# Designing a minibinder against papaya latex serine proteinase inhibitor

The target is the latex serine proteinase inhibitor of Carica papaya.

Target sequence: VAPKPIVDIDGKPVLYGVDYFVVSAIWGAGGGGLTVYGPGNKKKCPLSVVQDPFDNGEPIIFSAIKNVKDNIVFESVDLNVKFNITINCNETTAWKVDRFPGVIGWTVTLGGEKGYHGFESTHSMFKIKKAGLPFSYKFHFCPSYPRTRLIPCNNVDIFFDKYRIRRLILTNDAKEFVFIKTNR

Starting binder: MSEAQQKARRDLKLFLYRLRAGIKPNPEIRRRAFNLIAEAEANFPDDEEIRRMAEELKRRLREQ

Predicted structure:
């Protein structure tokens, strides 16, 4: 069975290598998109992925683990995620699952890797799965590449830390997002 | 098309997506929506896509 393309809010396929804002599908505690933030209540390194309460966040690029011919992002395939921004930190803007200071549990952080380079690189692999609202999706961590079992499979949702920062963490619930192509 | 015009279209499309999906705004968001619509219409009066989206948005917001 052929996998289904994921689509942006215009119903167009999401493409590897193209900038998107990844924004909450619904209003409520946060109608905004994804960005970066440091430990505690500071904009300092290291950084984790967080949700902006109001704005669309920062541009995000998806990358395939292996080369693909048509650049289309499909549901439930492993991929890498990175912010297309410049940061003043000695770390990549690629996403990974790791521990983060001051946050209990597995957190979506920066400092990830691209591609498959052994077990540790699988911590940077995410799947995008269809969620319940029209054109909405969730991120799921469950790499299909050979890996250790250190980090269990789970969904990505919003967790308000003790400073009320909206951290992305692994948990049973899933935040629903939509994709908005930037002005490129 | 300018970055400002592209942003206006994206903001209106996101509002339309949420209203079409049956998600209701609270009073603060509702007020922001009317302001956003008015600004988009004023800044880009010749943009037919903005005009069409603005009309649907206003209709859906007033029906609540």
């Amino acid at each position: 069975v052929a996998p289904k393309p994921i689509v942006d809010i215009d119903g167009k396929p999401v493409l590897y290598g193209v900038d998107y804002f990844v924004v909450s599908a619904i209003w409520g505690a946060g109608g905004g998109g994804l960005t970066v933030y440091g430990p505690g209540n500071k904009k300092k390194c290291p950084l984790s992925v967080v949700q902006d309460p109001f704005d669309n966040g920062e541009p995000i690029i998806f990358s395939a683990i292996k080369n693909v011919k048509d650049n289309i992002v499909f549901e439930s395939v492993d991929l890498n995620v990175k912010f297309n921004i410049t940061i003043n930190c000695n770390e990549t803007t690629a996403w990974k699952v790791d521990r983060f200071p001051g946050v209990i549990g597995w957190t979506v952080t920066l400092g990830g890797e691209k591609g498959y380079h052994g077990f540790e690189s699988t911590h940077s692999m995410f799947k995008i799965k269809k969620a319940g609202l029209p054109f909405s999706y969730k991120f799921h961590f469950c790499p299909s590449y050979p890996r250790t079992r250190l980090i269990p499979c789970n969904n990505v949702d919003i967790f308000f830390d003790k400073y009320r920062i909206r951290r992305l963490i692994l948990t049973n619930d899933a935040k629903e997002f939509v994709f908005i192509k930037t002005n490129r | 098309m300018s970055e400002a015009q592209q942003k206006a279209r994206r903001d209106l499309k996101l509002f339309l997506y949420r209203l079409r999906a049956g998600i209701k705004p609270n009073p603060e968001i509702r007020r922001r929506a009317f302001n956003l619509i008015a600004e988009a219409e004023a800044n880009f009066p010749d943009d037919e896509e903005i005009r069409r989206m603005a009309e649907e948005l206003k209709r859906r917001l007033r029906e609540q």

Every structure and outcome here is a computer prediction, not a measurement.

## Step 1

Q: In the binder's first helix, D11 grazes target N56, while R18 hydrogen-bonds to the backbone of target S24 and G31 and lies against I26 and W27. What follows from D to M at position 11 and R to Y at position 18?

A: The variant ranks far worse than its parent, the starting design, and has no reliable pose. Tyrosine probably cannot reproduce arginine's multiple hydrogen bonds, though either mutation could be responsible.

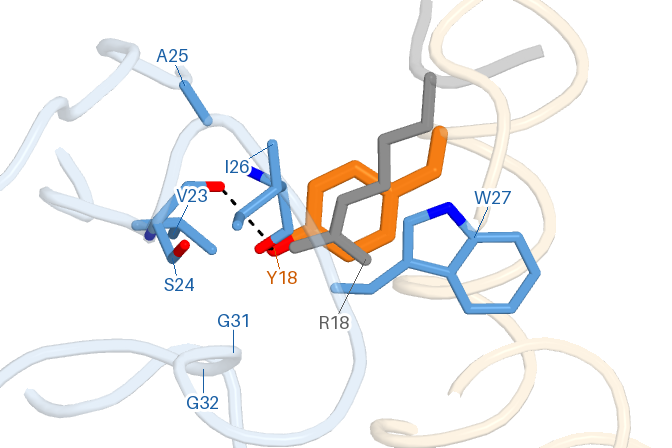
R to Y at position 18 near target S24, W27 and G31, with the old side chain gray, the new one orange and target residues blue. The close-ups each come from a single predicted structure, whose polar contacts are dashed; some don't hold up in repeat predictions, and the text doesn't count them.

## Step 2

Q: Binder Y17 contacts target A25, P134 and V178 and hydrogen-bonds to the P134 backbone. Loop residue I23 touches target I26 and W27, with a backbone hydrogen bond to W27. What about Y to L at position 17 and I to M at position 23?

A: Predicted binding is much weaker, and the binder's placement is uncertain. Leucine lacks both ring and hydroxyl, which may be the cost.

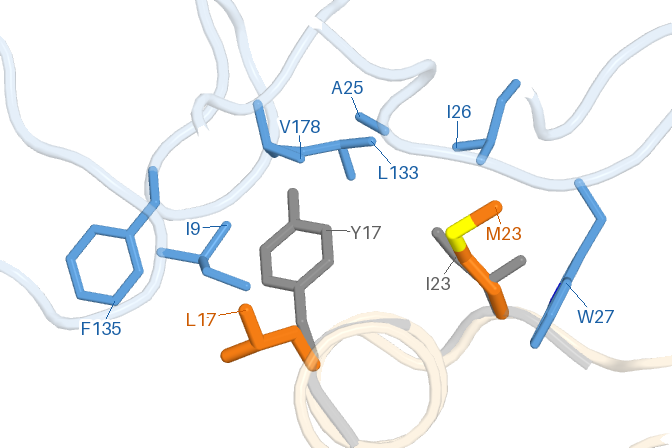
Y to L at position 17 and I to M at position 23, overlaid on the parent's pose near target A25, I26 and W27.

## Step 3

Q: Binder F15, like R18, rests on target W27. How do F to E at position 15 and R to M at position 18 fare?

A: They rank far worse, with no convincing complex. Glutamate puts charge against an aromatic ring and methionine lacks arginine's hydrogen-bond donors, so both are suspects.

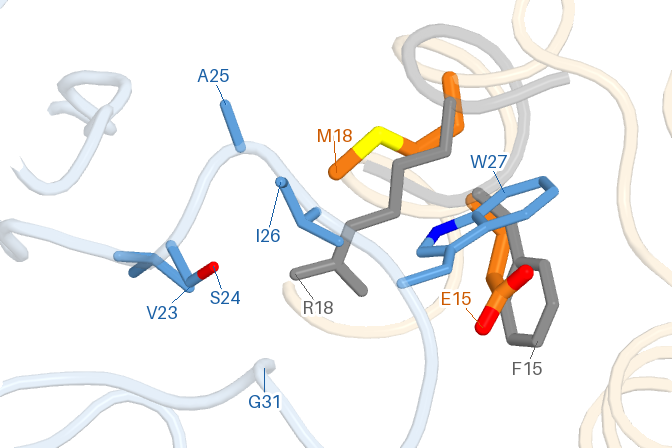
F to E at position 15 and R to M at position 18, near target S24, W27 and G31.

## Step 4

Q: Binder L14 sits on target I180, and R32 in the second helix brushes target F54. What comes of L to F at position 14 and R to D at position 32?

A: The design is predicted to bind far worse, and no clear pose emerges. The ring may crowd the interface, or the charge reversal may hurt.

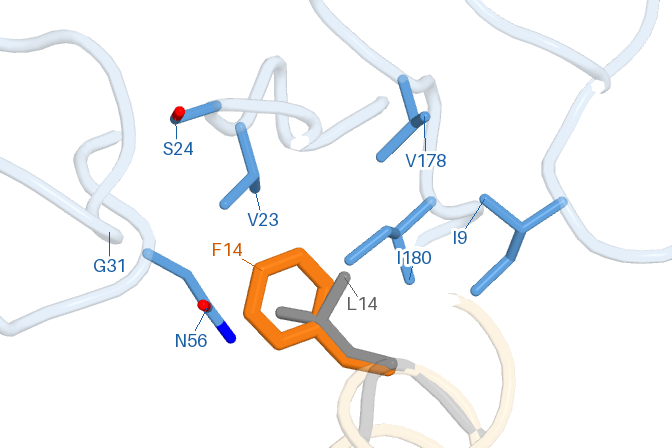
L to F at position 14, overlaid on the parent's pose near target I9, V23 and I180.

## Step 5

Q: Binder E3 has no lasting target contact, while Y17 and R18 both bond to the target backbone. What happens with E to Q at position 3, Y to H at position 17 and R to D at position 18?

A: The ranking is far worse and the docking unresolved. The shorter histidine and aspartate probably cannot make the original hydrogen bonds.

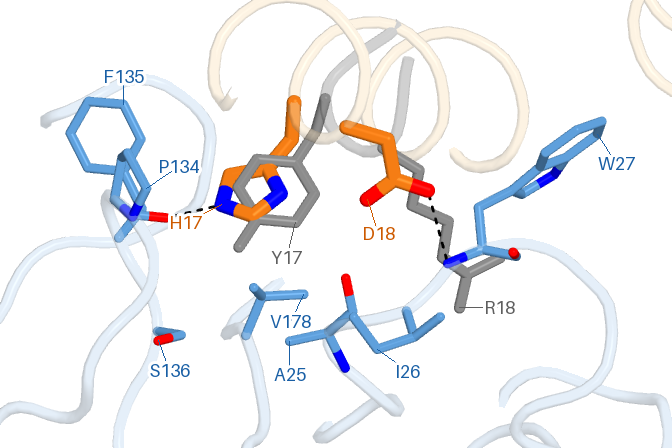
Y to H at position 17 and R to D at position 18, near target I26, W27 and P134.

## Step 6

Q: Binder D11 lies at the edge of target N56, and F15 and loop residue P25 touch target W27. What about D to Y at position 11, F to L at position 15 and P to S at position 25?

A: This ranks far worse, without a trustworthy pose. Thinner packing around the tryptophan is one plausible cause.

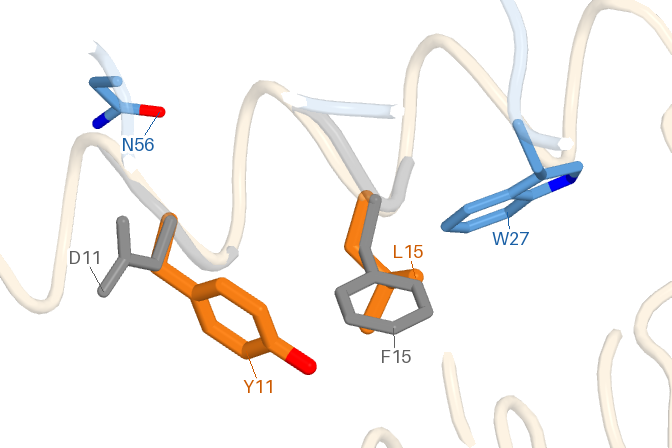
D to Y at position 11 and F to L at position 15, overlaid on the parent's pose near target N56 and W27.

## Step 7

Q: Binder Q6 touches target N183, and I23 meets target I26 and W27. What do Q to R at position 6 and I to L at position 23 do?

A: The variant is predicted to bind far more tightly and becomes the parent. Both new residues touch the same partners, and the backbone hydrogen bond to target W27 actually disappears. Leucine may fit the loop better, but the contacts do not explain the gain.

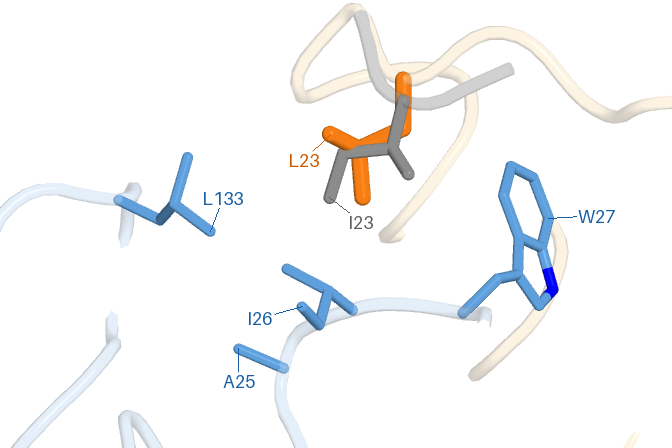
I to L at position 23, near target I26, W27 and L133.

## Step 8

Q: Binder R10 lies on target F21 and I180 and bonds to the T182 backbone. R18 now bonds to the backbone of target S24, A25, I26 and G31. How do R to E at position 10 and R to Y at position 18 compare?

A: They rank far worse, leaving no dependable pose. As in step 1, losing the hydrogen bonds of R18 is a likely cause, though it is never mutated alone.

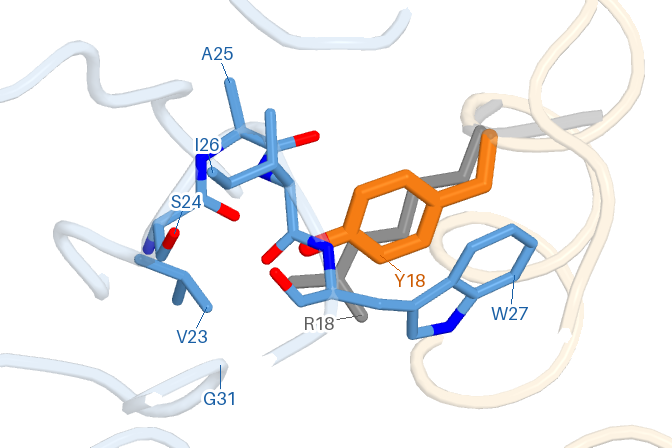
R to Y at position 18, overlaid on the parent's pose near target S24, A25, I26 and G31.

## Step 9

Q: Binder R10 reaches target F21, I180 and T182, L16 has no stable target contact, and I29 in the second helix touches target W27. What about R to N at position 10, L to V at position 16 and I to S at position 29?

A: Binding is predicted to be weaker. Binder N10 keeps only target I180, S29 still meets W27, and D11 gains a hydrogen bond to N56. V16 stays off the target, but valine suits helices less than leucine and may unsettle the fold.

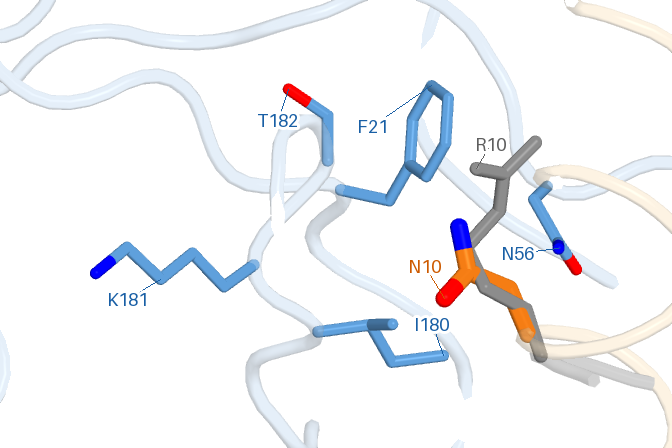
R to N at position 10, near target F21, I180 and T182.

## Step 10

Q: Binder P25 and I29 both lean on target W27. What results from P to A at position 25 and I to F at position 29?

A: The design ranks far worse. Binder F29 and R32 touch target W27, but positions 15 and 25 lose it, and R18 loses its bond to target I26. The bulky ring may be displacing its neighbours.

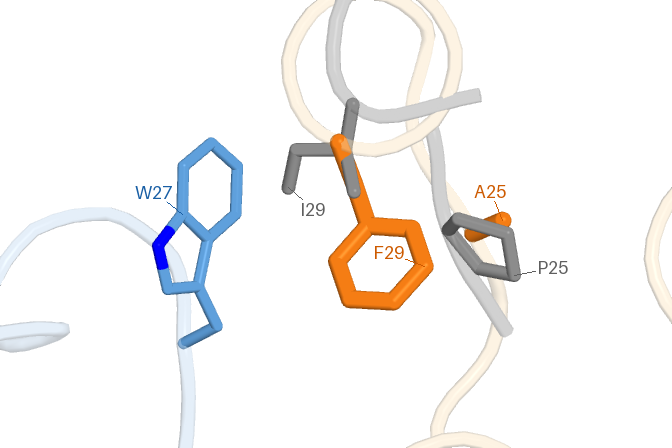
P to A at position 25 and I to F at position 29, beside target W27.

## Step 11

Q: Binder R6 touches target N183, and Y17 sits among target I9, A25, P134 and V178. What about R to K at position 6 and Y to R at position 17?

A: Predicted binding is far worse, with no settled pose. A charged side chain probably suits that nonpolar pocket poorly.

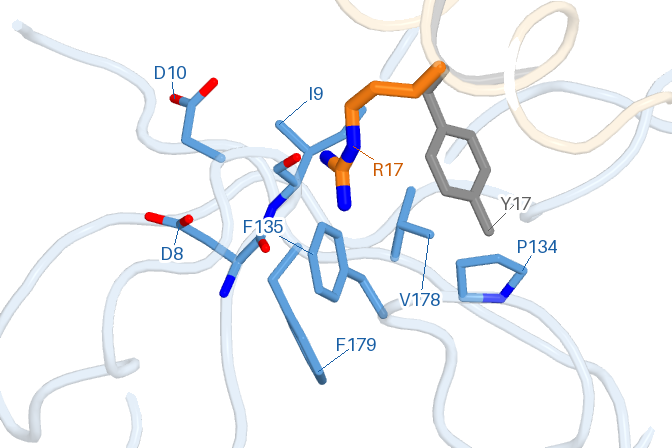
Y to R at position 17, overlaid on the parent's pose near target I9, P134 and V178.

## Step 12

Q: With binder Y17 in that pocket and I29 on target W27, how do Y to W at position 17 and I to S at position 29 rank?

A: They rank far worse. Binder W17 keeps the bond to target P134 and trades I9 for L133, while S29 gains a bond to the target G28 backbone. These contacts do not account for the drop.

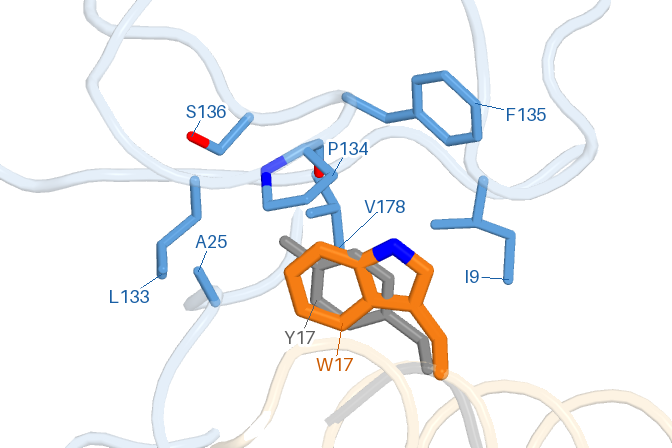
Y to W at position 17, near target I9, L133 and P134.

## Step 13

Q: Binder L14 contacts target I9 and I180, and F15 contacts target W27. What follows from L to A at position 14 and F to L at position 15?

A: The variant is predicted to bind much more weakly and finds no firm placement. Both side chains shrink, probably leaving gaps in the nonpolar packing.

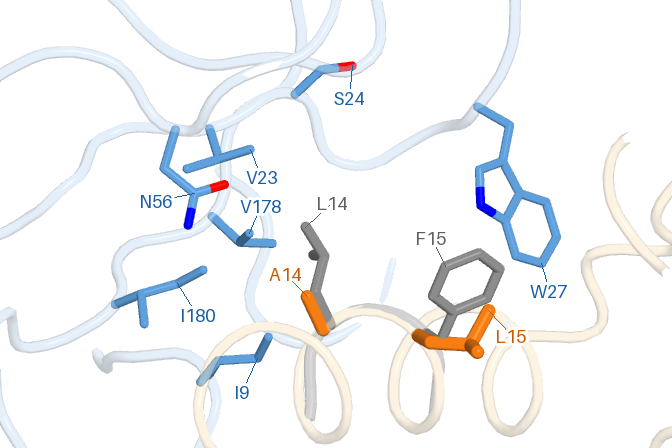
L to A at position 14 and F to L at position 15, overlaid on the parent's pose near target I9, W27 and I180.

## Step 14

Q: In the binder's loop, P25 touches target W27 and N26 has no regular partner. What about P to A at position 25 and N to P at position 26?

A: This ranks better and becomes the parent. Binder A25 and P26 both contact target W27, so the shifted proline may shape the loop around the ring. Alanine at position 25 is evidently acceptable in this setting, unlike that of step 10.

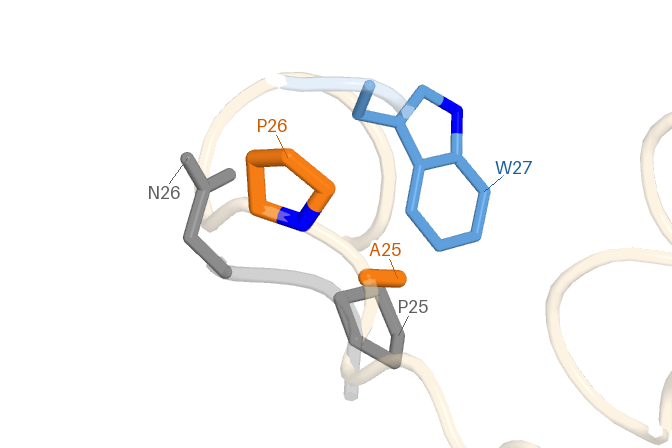
P to A at position 25 and N to P at position 26, beside target W27.

## Step 15

Q: Binder Y17 still sits by target P134 and I29 by target W27. How does this parent take Y to W at position 17 and I to S at position 29?

A: The pair again ranks far worse. Binder W17 and L23 both gain target L133, while L14 loses target I9. The larger ring may nudge the helix, though that is uncertain.

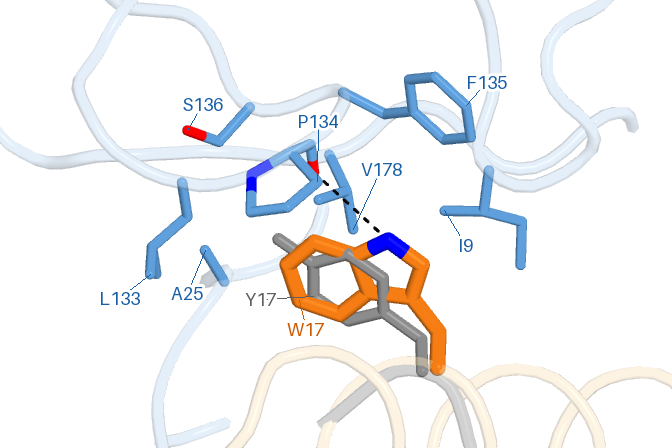
Y to W at position 17, among target I9, A25, L133 and P134.

## Step 16

Q: Binder E39, in the second helix, makes no persistent target contact. What if E to Y at position 39 joins Y to W at position 17 and I to S at position 29?

A: The design ranks worse than the parent, though less severely. Binder S29 hydrogen-bonds to target W27 and D11 to N56, while L14 loses I9 and A21 loses P134. Y39 stays off the target, so any help from it is presumably indirect.

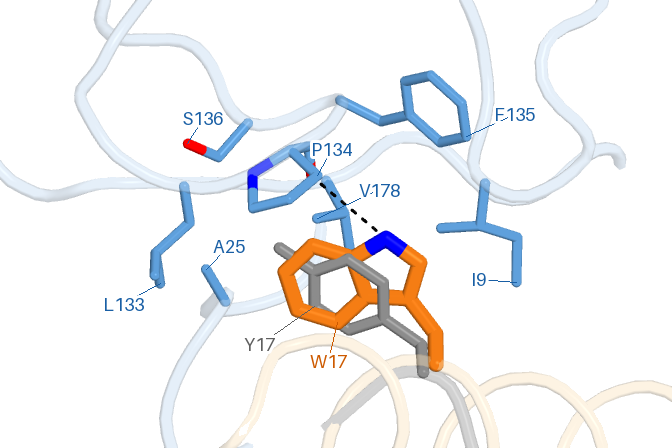
Y to W at position 17, near target L133, P134 and V178.

## Step 17

Q: Binder R10 contacts target F21, I180 and T182, while L19 and I29 touch target W27. What about R to N at position 10, L to V at position 19 and I to S at position 29?

A: The variant is predicted to bind better and becomes the parent. Binder N10 keeps only target I180, and V19 and S29 stay on W27. Hydrogen bonds appear from binder S29 to the target G28 backbone, D11 to N56, and the L23 backbone to W27, perhaps outweighing lost packing. Two of these mutations also appear in step 9, so their value seems to depend on the loop or the accompanying valine.

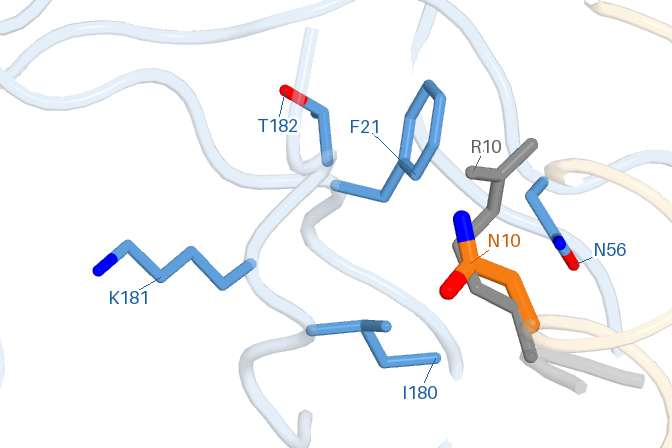
R to N at position 10, beside target F21, N56 and I180.

## Step 18

Q: Binder D11 bonds to target N56, and Y17 and A21 both touch target P134. What comes of D to N at position 11, Y to W at position 17 and A to V at position 21?

A: The ranking is about the same, and the parent stays. All three keep their contacts, binder W17 adds target L133, and L23 loses target I26. Tryptophan can thus be accommodated here, with no evident benefit.

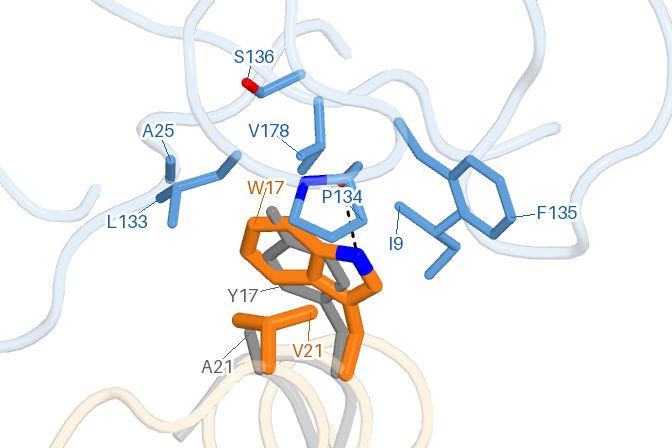
Y to W at position 17 and A to V at position 21, near target L133 and P134.

## What the target wants

The best design comes from step 17 and also carries the mutations of steps 7 and 14. It ranks far better than the start, with a confidently predicted interface.

Final binder: MSEAQRKARNDLKLFLYRVRAGLKAPPESRRRAFNLIAEAEANFPDDEEIRRMAEELKRRLREQ

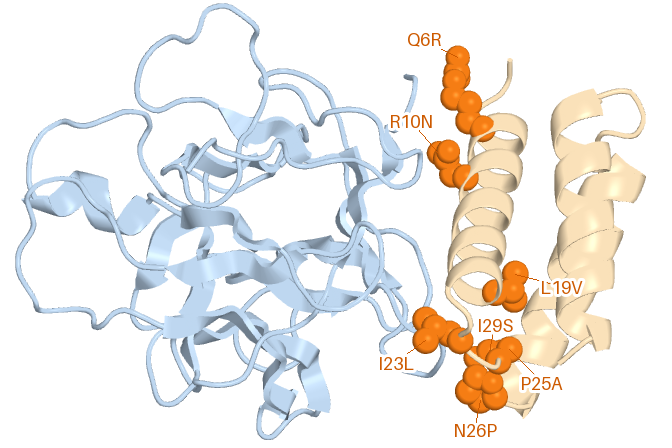
The final complex, with the target pale blue, the binder pale orange and side chains that differ from the start as orange spheres.

The predictions favor a binder that surrounds target W27, using F15, R18 and V19 from the first helix, A25 and P26 from the loop, and a small S29. Binder R18 also bonds to the backbone of target S24, A25, I26 and G31, and every variant replacing it ranks far worse.

They favor an aromatic hydrogen-bond donor at position 17, tyrosine most reliably, for the pocket by target P134. Leucine suits position 14, against target I9, V23 and I180, and position 23, against target I26 and L133. Polar residues line the edge: binder E3 pairs with target R184, R6 with N183, D11 with N56 and K13 with D10.

They disfavor resizing L14, replacing F15, putting a ring at position 29, or placing leucine, histidine or arginine at position 17. Since mutations always come in groups here, these are patterns rather than isolated effects.